# An antibody Fv against MJ1618

The binder covers a surface of MJ1618, an uncharacterized protein from Methanocaldococcus jannaschii, centered on a short acidic helix near the C-terminus. Neighboring strands and loops add aromatic rings, hydroxyl groups and aliphatic side chains.

Target sequence: MITMKIIKTEYDKIKPYITKDGSIIRELLHPNIYKGVKQSLAEAIVPVGSKTLLHKHYTSEEIYYILEGRGLMTLDNEKFEVKKGDTIYIPPKTPHKIENIGNVPLKILCCSYPPYSHEDTEILE

Starting Fv: VH: QVQLVQSGAEVKKPGSSVKVSCKASGGDFDEASYSWVRQAPGQGLEYLGWIRLGRGLLKYNEKFKGRVTITADKSTSTAYMELSSLRSEDTAVYYCARREGEYPGSFDLGEYWGQGTMVTVSS VL: DVVMTQSPLSLPVTLGQPASISCRSSQSVQDSRGFDWLYWFQQRPGQSPRRLIYKASNRASGVPDRFSGSGSGTDFTLKISRVEAEDVGVYYCMQFVNLRFTFGQGTKLEIK

Structure prediction before any mutation:
Amino acid sequence: MITMKIIKTEYDKIKPYITKDGSIIRELLHPNIYKGVKQSLAEAIVPVGSKTLLHKHYTSEEIYYILEGRGLMTLDNEKFEVKKGDTIYIPPKTPHKIENIGNVPLKILCCSYPPYSHEDTEILE
Amino acid sequence: QVQLVQSGAEVKKPGSSVKVSCKASGGDFDEASYSWVRQAPGQGLEYLGWIRLGRGLLKYNEKFKGRVTITADKSTSTAYMELSSLRSEDTAVYYCARREGEYPGSFDLGEYWGQGTMVTVSS
Amino acid sequence: DVVMTQSPLSLPVTLGQPASISCRSSQSVQDSRGFDWLYWFQQRPGQSPRRLIYKASNRASGVPDRFSGSGSGTDFTLKISRVEAEDVGVYYCMQFVNLRFTFGQGTKLEIK
Repeated sequence: MITMKIIKTEYDKIKPYITKDGSIIRELLHPNIYKGVKQSLAEAIVPVGSKTLLHKHYTSEEIYYILEGRGLMTLDNEKFEVKKGDTIYIPPKTPHKIENIGNVPLKILCCSYPPYSHEDTEILE
Repeated sequence: QVQLVQSGAEVKKPGSSVKVSCKASGGDFDEASYSWVRQAPGQGLEYLGWIRLGRGLLKYNEKFKGRVTITADKSTSTAYMELSSLRSEDTAVYYCARREGEYPGSFDLGEYWGQGTMVTVSS
Repeated sequence: DVVMTQSPLSLPVTLGQPASISCRSSQSVQDSRGFDWLYWFQQRPGQSPRRLIYKASNRASGVPDRFSGSGSGTDFTLKISRVEAEDVGVYYCMQFVNLRFTFGQGTKLEIK
């Protein structure tokens, strides 16, 4: 029997990476680094005037929680605005993207179950 | 640490099928992805498909989609590739490869290759 | 499908000299988070392939630091700063985007 392992990450100790379109990603928690967890959590920061690519995940569901800013969400065939405090559920196999339509960086927490995986992700545009 | 051992060489007649096995030791079989790659004599590497059992993910190279079947058996920690309707052009060394998983950043989680299985298709 | 084109296909090199191999993809190999999923493999004579570089520029564990990868988008380069006798073999680039893998044709590196 394994004693409970405390898994805590600290925001300031997580090295961000910058995508080619300028988005800043922090992998706050991912099971491939911290064995035993079954979800992944990332922070995405979409710069003013930028958007993510349209994509889908074959097996993962996602939750976006808007920490700051305003966005235009595409989810399947629907488009709608999102703002600080909003929560969006993204089912598996559902095309989605988000565009920063505000004047400040759009900050999003992205929770995925099963964890985010490139093997699970298809880019649609 | 992780080792992949493939089944032995096979000689087959045109029109028949071959099933190559890839037994894994070590690691978590379900959470790894198993790819199949072939190499005809004197030629380059050609991708066939991959499976990740724990996610229910299975993808084929469209060139082989009608002839290749990839499966996995968790109870024996063994991945399989079956190629049907064999032709002389299918003569090749068949490799399995295992990816341990992905991290979206730059971290390397490891990749392992089997020793290869020679399949010869001749009349 | 994404077509991967390597240049040169044959690369004779004097021992101790640098070597450079180019790989061009017909489409971007960038994932939804902006990483280039471009790999370099080495296959020594009589051996299974071995991964050298992942995500364009990251050296796999146990790969000597004389190997480096660079590039982005559609144009990528593998460099060997000083070729050693053990570097003889065939080098392949490979992409993995949209759940599919494709290999370049291979570049045969020989000591002249």

Structures and binding outcomes alike are predictions from modeling, not measurements. Numbering runs sequentially along each chain. Binder residues are marked heavy-chain or light-chain, and unmarked residues belong to the target. Each mutant is made from and compared with the incumbent, the best design so far.

## 1. Heavy-chain G101E

Glutamate replaces heavy-chain Gly101 in CDR-H3, which only grazes Asn32. Predicted affinity is essentially unchanged, and the starting design remains the incumbent. The glutamate hydrogen-bonds to Ser117 and the Glu119 backbone, but lying near Glu119's negative charge may cancel the benefit.

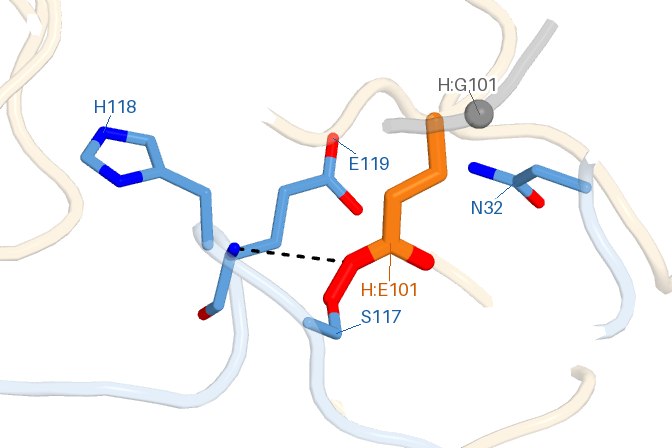
Heavy-chain G101E, with the old residue gray, the new one orange, and target Asn32, Ser117 and Glu119 blue. Each close-up shows one of several predicted models, with close polar atoms joined by dashes; the discussion ignores those that don't recur across predictions.

## 2. Heavy-chain G101E/F107P

The same replacement is paired with proline at heavy-chain Phe107, which has no stable target contact. The mutant ranks about level with the incumbent and is set aside. The glutamate again bonds to Ser117 and the proline meets Ile33, but heavy-chain Arg52 and Glu102 lose their Ser117 hydrogen bonds, suggesting an even trade.

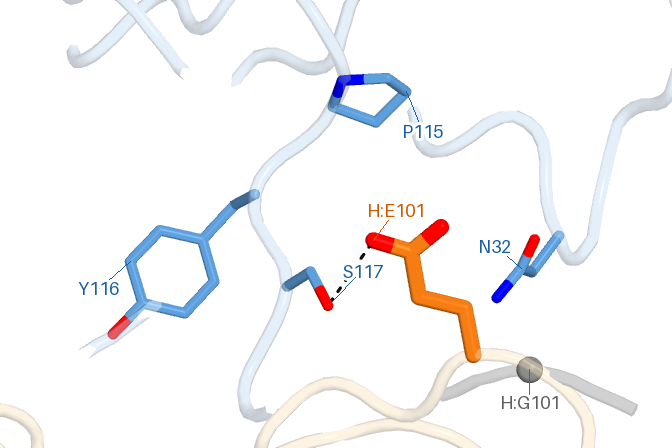
Heavy-chain G101E with target Asn32, Tyr116 and Ser117.

## 3. Heavy-chain G105D/light-chain W37Y

Heavy-chain Gly105 brushes Tyr17, while light-chain Trp37 in CDR-L1 lies against His118 and hydrogen-bonds to it. Computed binding probably goes down. The aspartate gains no contact, and the tyrosine meets His118 without the hydrogen bond. Either replacement could be responsible.

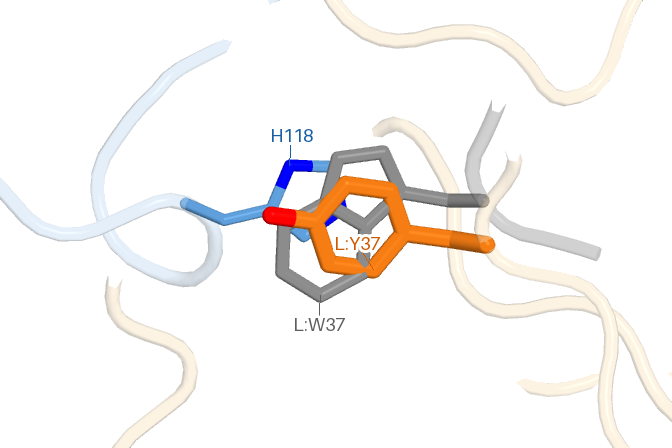
Light-chain W37Y with target His118.

## 4. Light-chain F35Y/W37Q

Light-chain Phe35 and Trp37 rest against Tyr17 and His118, respectively. Replacing both leaves the ranking about the same, and the incumbent stays. Each new side chain keeps its partner, though the His118 hydrogen bond disappears, so that bond seems dispensable.

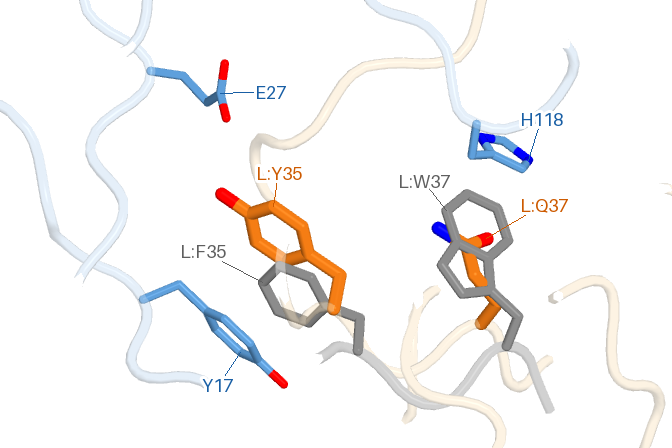
Light-chain F35Y/W37Q with target Tyr17, Glu27 and His118.

## 5. Light-chain W37Y/L99R

Tyrosine replaces the tryptophan facing His118, and arginine replaces light-chain Leu99 in CDR-L3, which touches Tyr58, Glu119 and Glu122. Predicted affinity increases, and this mutant becomes the incumbent.

The tyrosine stays against His118. The arginine still lies along Tyr58 and Glu119 while adding hydrogen bonds to Tyr58 and the Glu119 backbone. A long, positive donor plausibly suits this acidic neighborhood better than leucine, although its effect is not isolated.

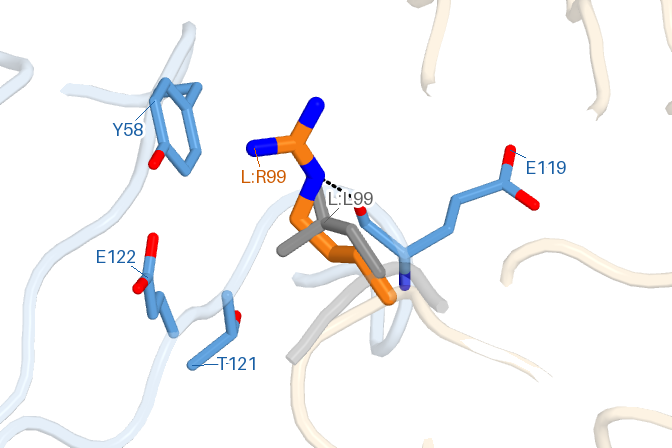
Light-chain L99R with target Tyr58, Glu119 and Glu122.

## 6. Heavy-chain W50N/light-chain N98M

Heavy-chain Trp50 in CDR-H2 flanks Glu119, and light-chain Asn98 touches Glu122 and hydrogen-bonds to the Ile123 backbone. The mutant is a far poorer predicted binder. It cannot be placed reliably on the target, so its contacts are unknown. Asparagine lacks tryptophan's broad face and methionine lacks an amide, and either loss might matter.

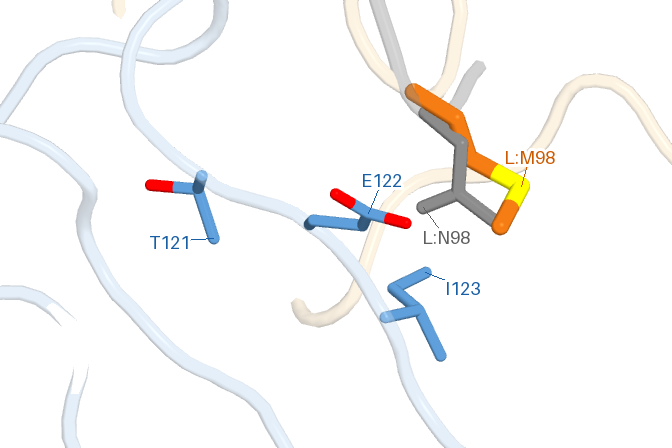
Light-chain N98M with target Thr121, Glu122 and Ile123.

## 7. Heavy-chain R55Y/E102W

Heavy-chain Arg55 in CDR-H2 forms a salt bridge with Asp120 and hydrogen-bonds to Thr59, Ser60 and the Pro115 backbone. Heavy-chain Glu102 only skims Ser117. This mutant comes out behind in the prediction. Tyrosine lies against Pro114 and Pro115, and tryptophan hydrogen-bonds to Glu119, apparently too little to replace the arginine's polar network.

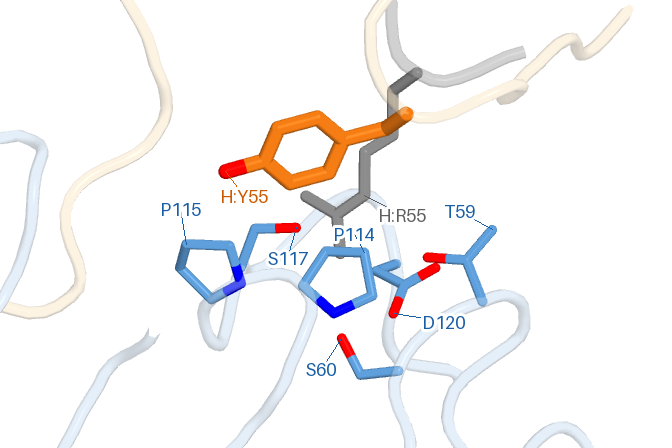
Heavy-chain R55Y with target Thr59, Pro114, Pro115 and Asp120.

## 8. Heavy-chain R55I/light-chain G34Y

Isoleucine replaces the same arginine, and tyrosine replaces light-chain Gly34, which lightly contacts Ile18, Thr19 and Lys20. The mutant probably ranks lower. The new ring settles against Thr19 and Lys20, but isoleucine retains only Pro114. The missing polar contacts are a likely cost.

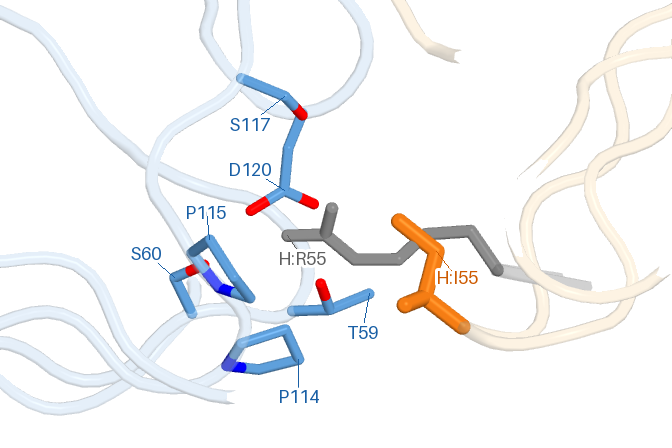
Heavy-chain R55I with target Thr59, Ser60, Pro114 and Asp120.

## 9. Heavy-chain R55T/light-chain Q30E

Here the arginine paired with Asp120 becomes threonine, and light-chain Gln30, which touches Lys20, becomes glutamate. Predicted affinity decreases. Threonine meets Thr59 and Pro114 without hydrogen bonding, and the glutamate hardly reaches Lys20. Together, the replacements of heavy-chain Arg55 suggest that its reach and charge matter, though none is tested alone.

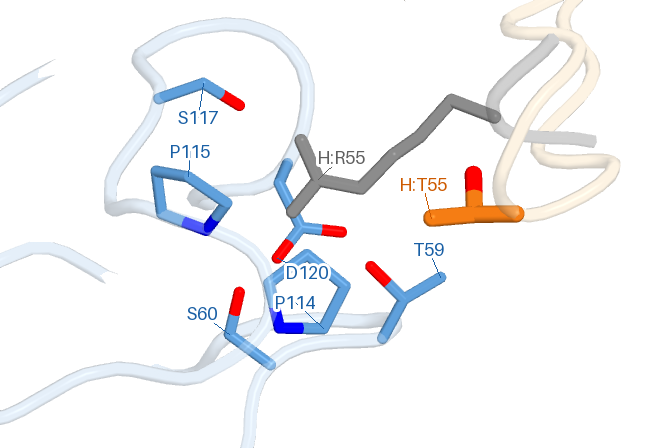
Heavy-chain R55T with target Thr59, Pro114 and Asp120.

## 10. Light-chain S32I

Light-chain Ser32 in CDR-L1 hydrogen-bonds to Tyr116. With isoleucine in its place, computed binding goes up, giving a new incumbent. The branched side chain nestles against Leu53, His55 and Ile123. This lone replacement earns the credit, probably because covering a largely nonpolar patch outweighs the serine's hydrogen bond.

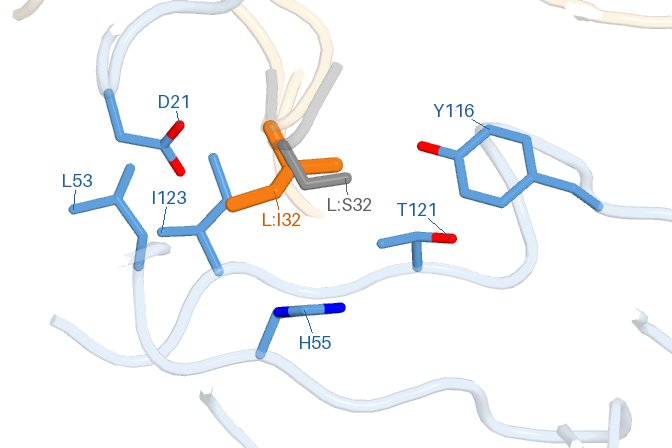
Light-chain S32I with target Leu53, His55, Tyr116 and Ile123.

## 11. Light-chain R33Y

Light-chain Arg33 forms a salt bridge with Glu27, hydrogen-bonds to Tyr17, and touches Ile25 and Tyr116. Predicted affinity holds roughly steady with tyrosine, which is not carried forward. The ring keeps only Ile25 and Tyr116, so packing may matter more than charge here.

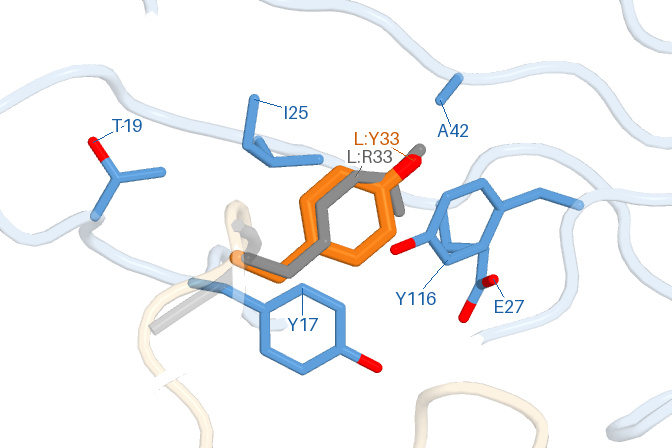
Light-chain R33Y with target Tyr17, Ile25, Glu27 and Tyr116.

## 12. Heavy-chain G101E/light-chain Y37W

Heavy-chain Gly101, now grazing Glu119, becomes glutamate, while light-chain Tyr37, against His118, reverts to tryptophan. The mutant comes out ahead in the prediction and takes over as incumbent.

The glutamate has no persistent target contact, and tryptophan meets His118 without regaining its hydrogen bond. The larger ring may cover the histidine better, but the contacts do not clearly explain the gain or assign it to either replacement.

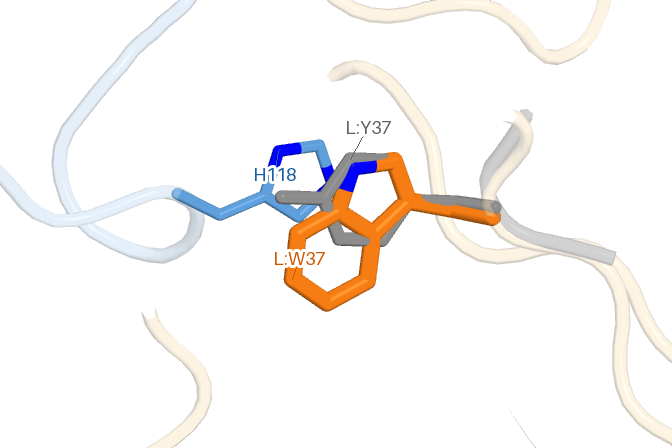
Light-chain Y37W with target His118.

## 13. Heavy-chain F107P/light-chain R99G

Heavy-chain Phe107 has no lasting target contact, whereas light-chain Arg99 bonds to Tyr58 and the Glu119 backbone. The mutant ranks slightly lower. Proline finds no partner, and glycine loses the arginine's hydrogen bonds. Heavy-chain Leu57 and Lys59 now contact Tyr58, which may soften the loss.

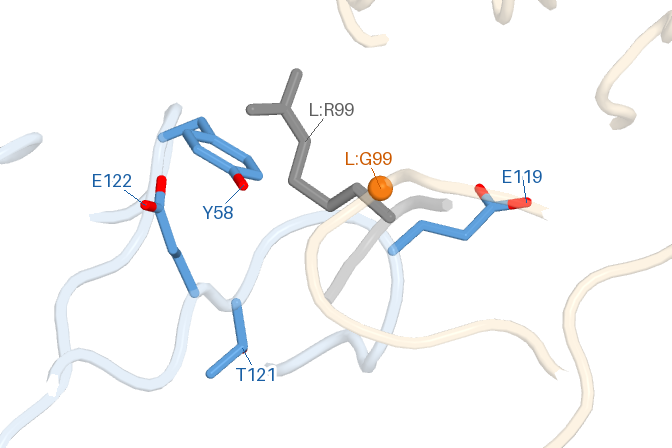
Light-chain R99G with target Tyr58 and Glu119.

## 14. Heavy-chain R52N/L57I

In CDR-H2, heavy-chain Arg52 forms a salt bridge with Glu119, and heavy-chain Leu57 spans Thr59, Glu119 and Asp120. Computed binding goes down. Asparagine offers Glu119 a neutral hydrogen bond, and isoleucine touches only Thr59. Lost charge, reduced packing on the helix, or both could be the cause.

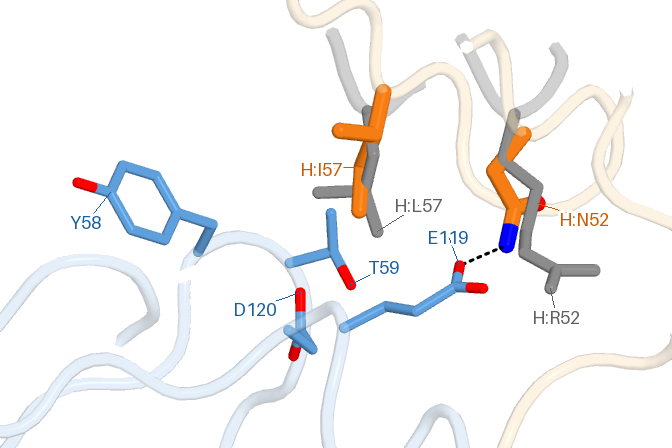
Heavy-chain R52N/L57I with target Thr59, Glu119 and Asp120.

## 15. Heavy-chain R52K/G54S

Lysine replaces that same partner of Glu119, and serine replaces heavy-chain Gly54, which has no regular target contact. The result is a slightly poorer predicted binder. Lysine preserves the salt bridge, but heavy-chain Arg55 and Leu57 lose their packing against Asp120, hinting at a small shift of the loop.

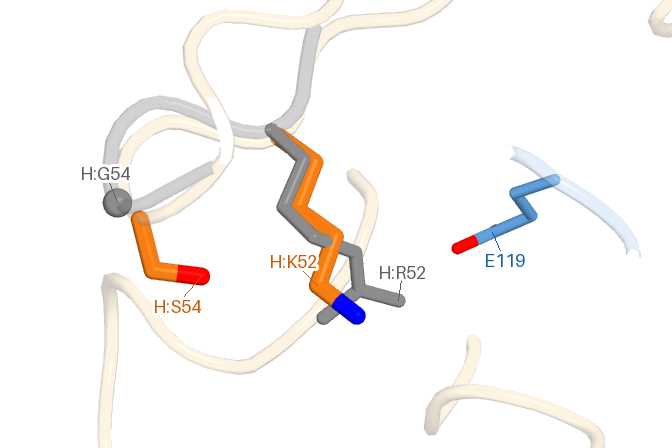
Heavy-chain R52K/G54S with target Glu119.

## 16. Heavy-chain R52N/light-chain W37Q

Amides replace heavy-chain Arg52, paired with Glu119, and light-chain Trp37, beside His118. The ranking scarcely moves, and the incumbent stays. Asparagine hydrogen-bonds to Glu119, and glutamine maintains contact with His118. This tolerance points toward heavy-chain L57I as the liability in mutant 14, without proving it.

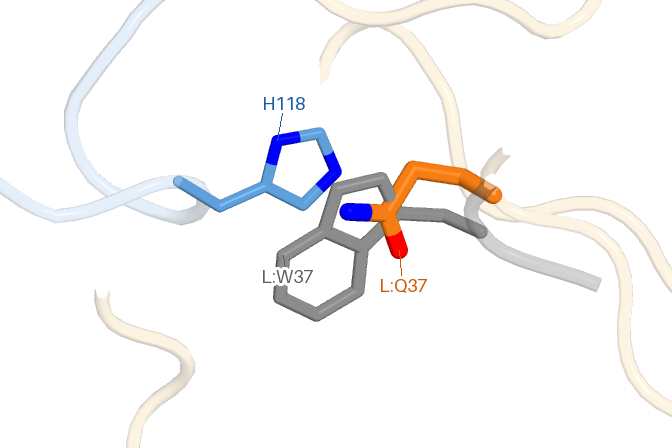
Light-chain W37Q with target His118.

## 17. Light-chain Q30E/W37Q

Light-chain Gln30 now only brushes Lys20 and Ile123, while light-chain Trp37 rests on His118. Computed binding is about the same, and neither replacement is kept. Glutamine stays against His118, and glutamate hydrogen-bonds to the Lys20 backbone without forming a salt bridge. Contacts lost elsewhere with Tyr17 and Tyr116 may offset that addition.

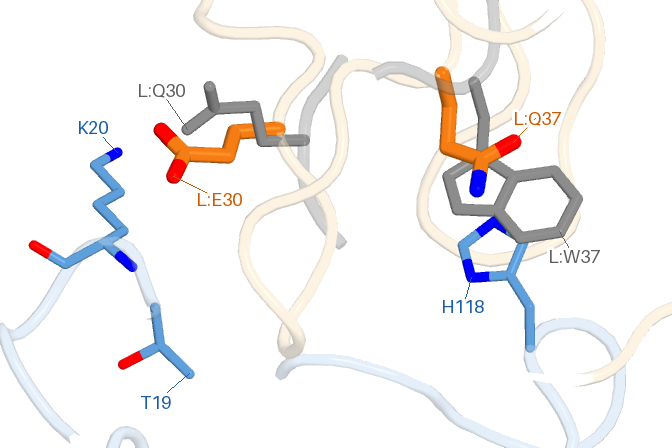
Light-chain Q30E/W37Q with target Thr19, Lys20 and His118.

## What this surface favors

The best design is mutant 12, which differs from the start by heavy-chain G101E and light-chain S32I/L99R. It ranks far higher than the starting Fv, and its interface is modeled with moderate confidence.

Final Fv: VH: QVQLVQSGAEVKKPGSSVKVSCKASGGDFDEASYSWVRQAPGQGLEYLGWIRLGRGLLKYNEKFKGRVTITADKSTSTAYMELSSLRSEDTAVYYCARREEEYPGSFDLGEYWGQGTMVTVSS VL: DVVMTQSPLSLPVTLGQPASISCRSSQSVQDIRGFDWLYWFQQRPGQSPRRLIYKASNRASGVPDRFSGSGSGTDFTLKISRVEAEDVGVYYCMQFVNRRFTFGQGTKLEIK

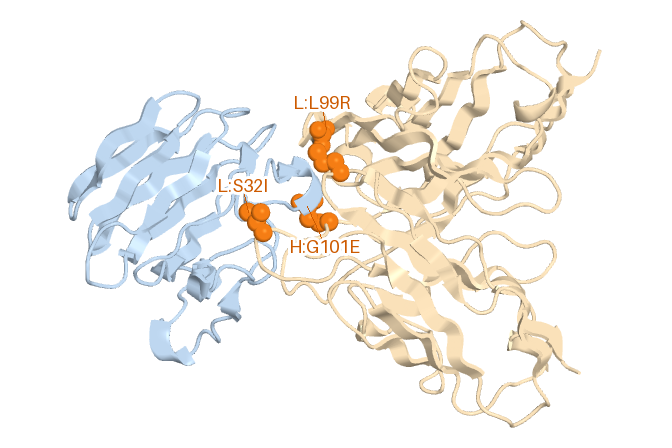
The final complex, with the target pale blue, the binder pale orange, and side chains that differ from the start as orange spheres.

The predictions favor positive charges and hydrogen-bond donors around the acidic helix. Heavy-chain Ser33, Trp50, Arg52 and Arg99 surround Glu119, although asparagine can stand in at heavy-chain position 52. Arginine is preferred at heavy-chain position 55, reaching Thr59, Ser60 and Asp120, and appears useful at light-chain position 99, linking Tyr58 to the Glu119 backbone.

Around this polar center they favor packing: isoleucine at light-chain position 32 against His55 and Ile123, and probably leucine at heavy-chain position 57. Light-chain position 33 accepts arginine or tyrosine, and light-chain position 37 accepts glutamine as well as tryptophan against His118.

The predictions argue against neutral replacements for heavy-chain Arg55 and, most strongly, against losing heavy-chain Trp50 and light-chain Asn98 together.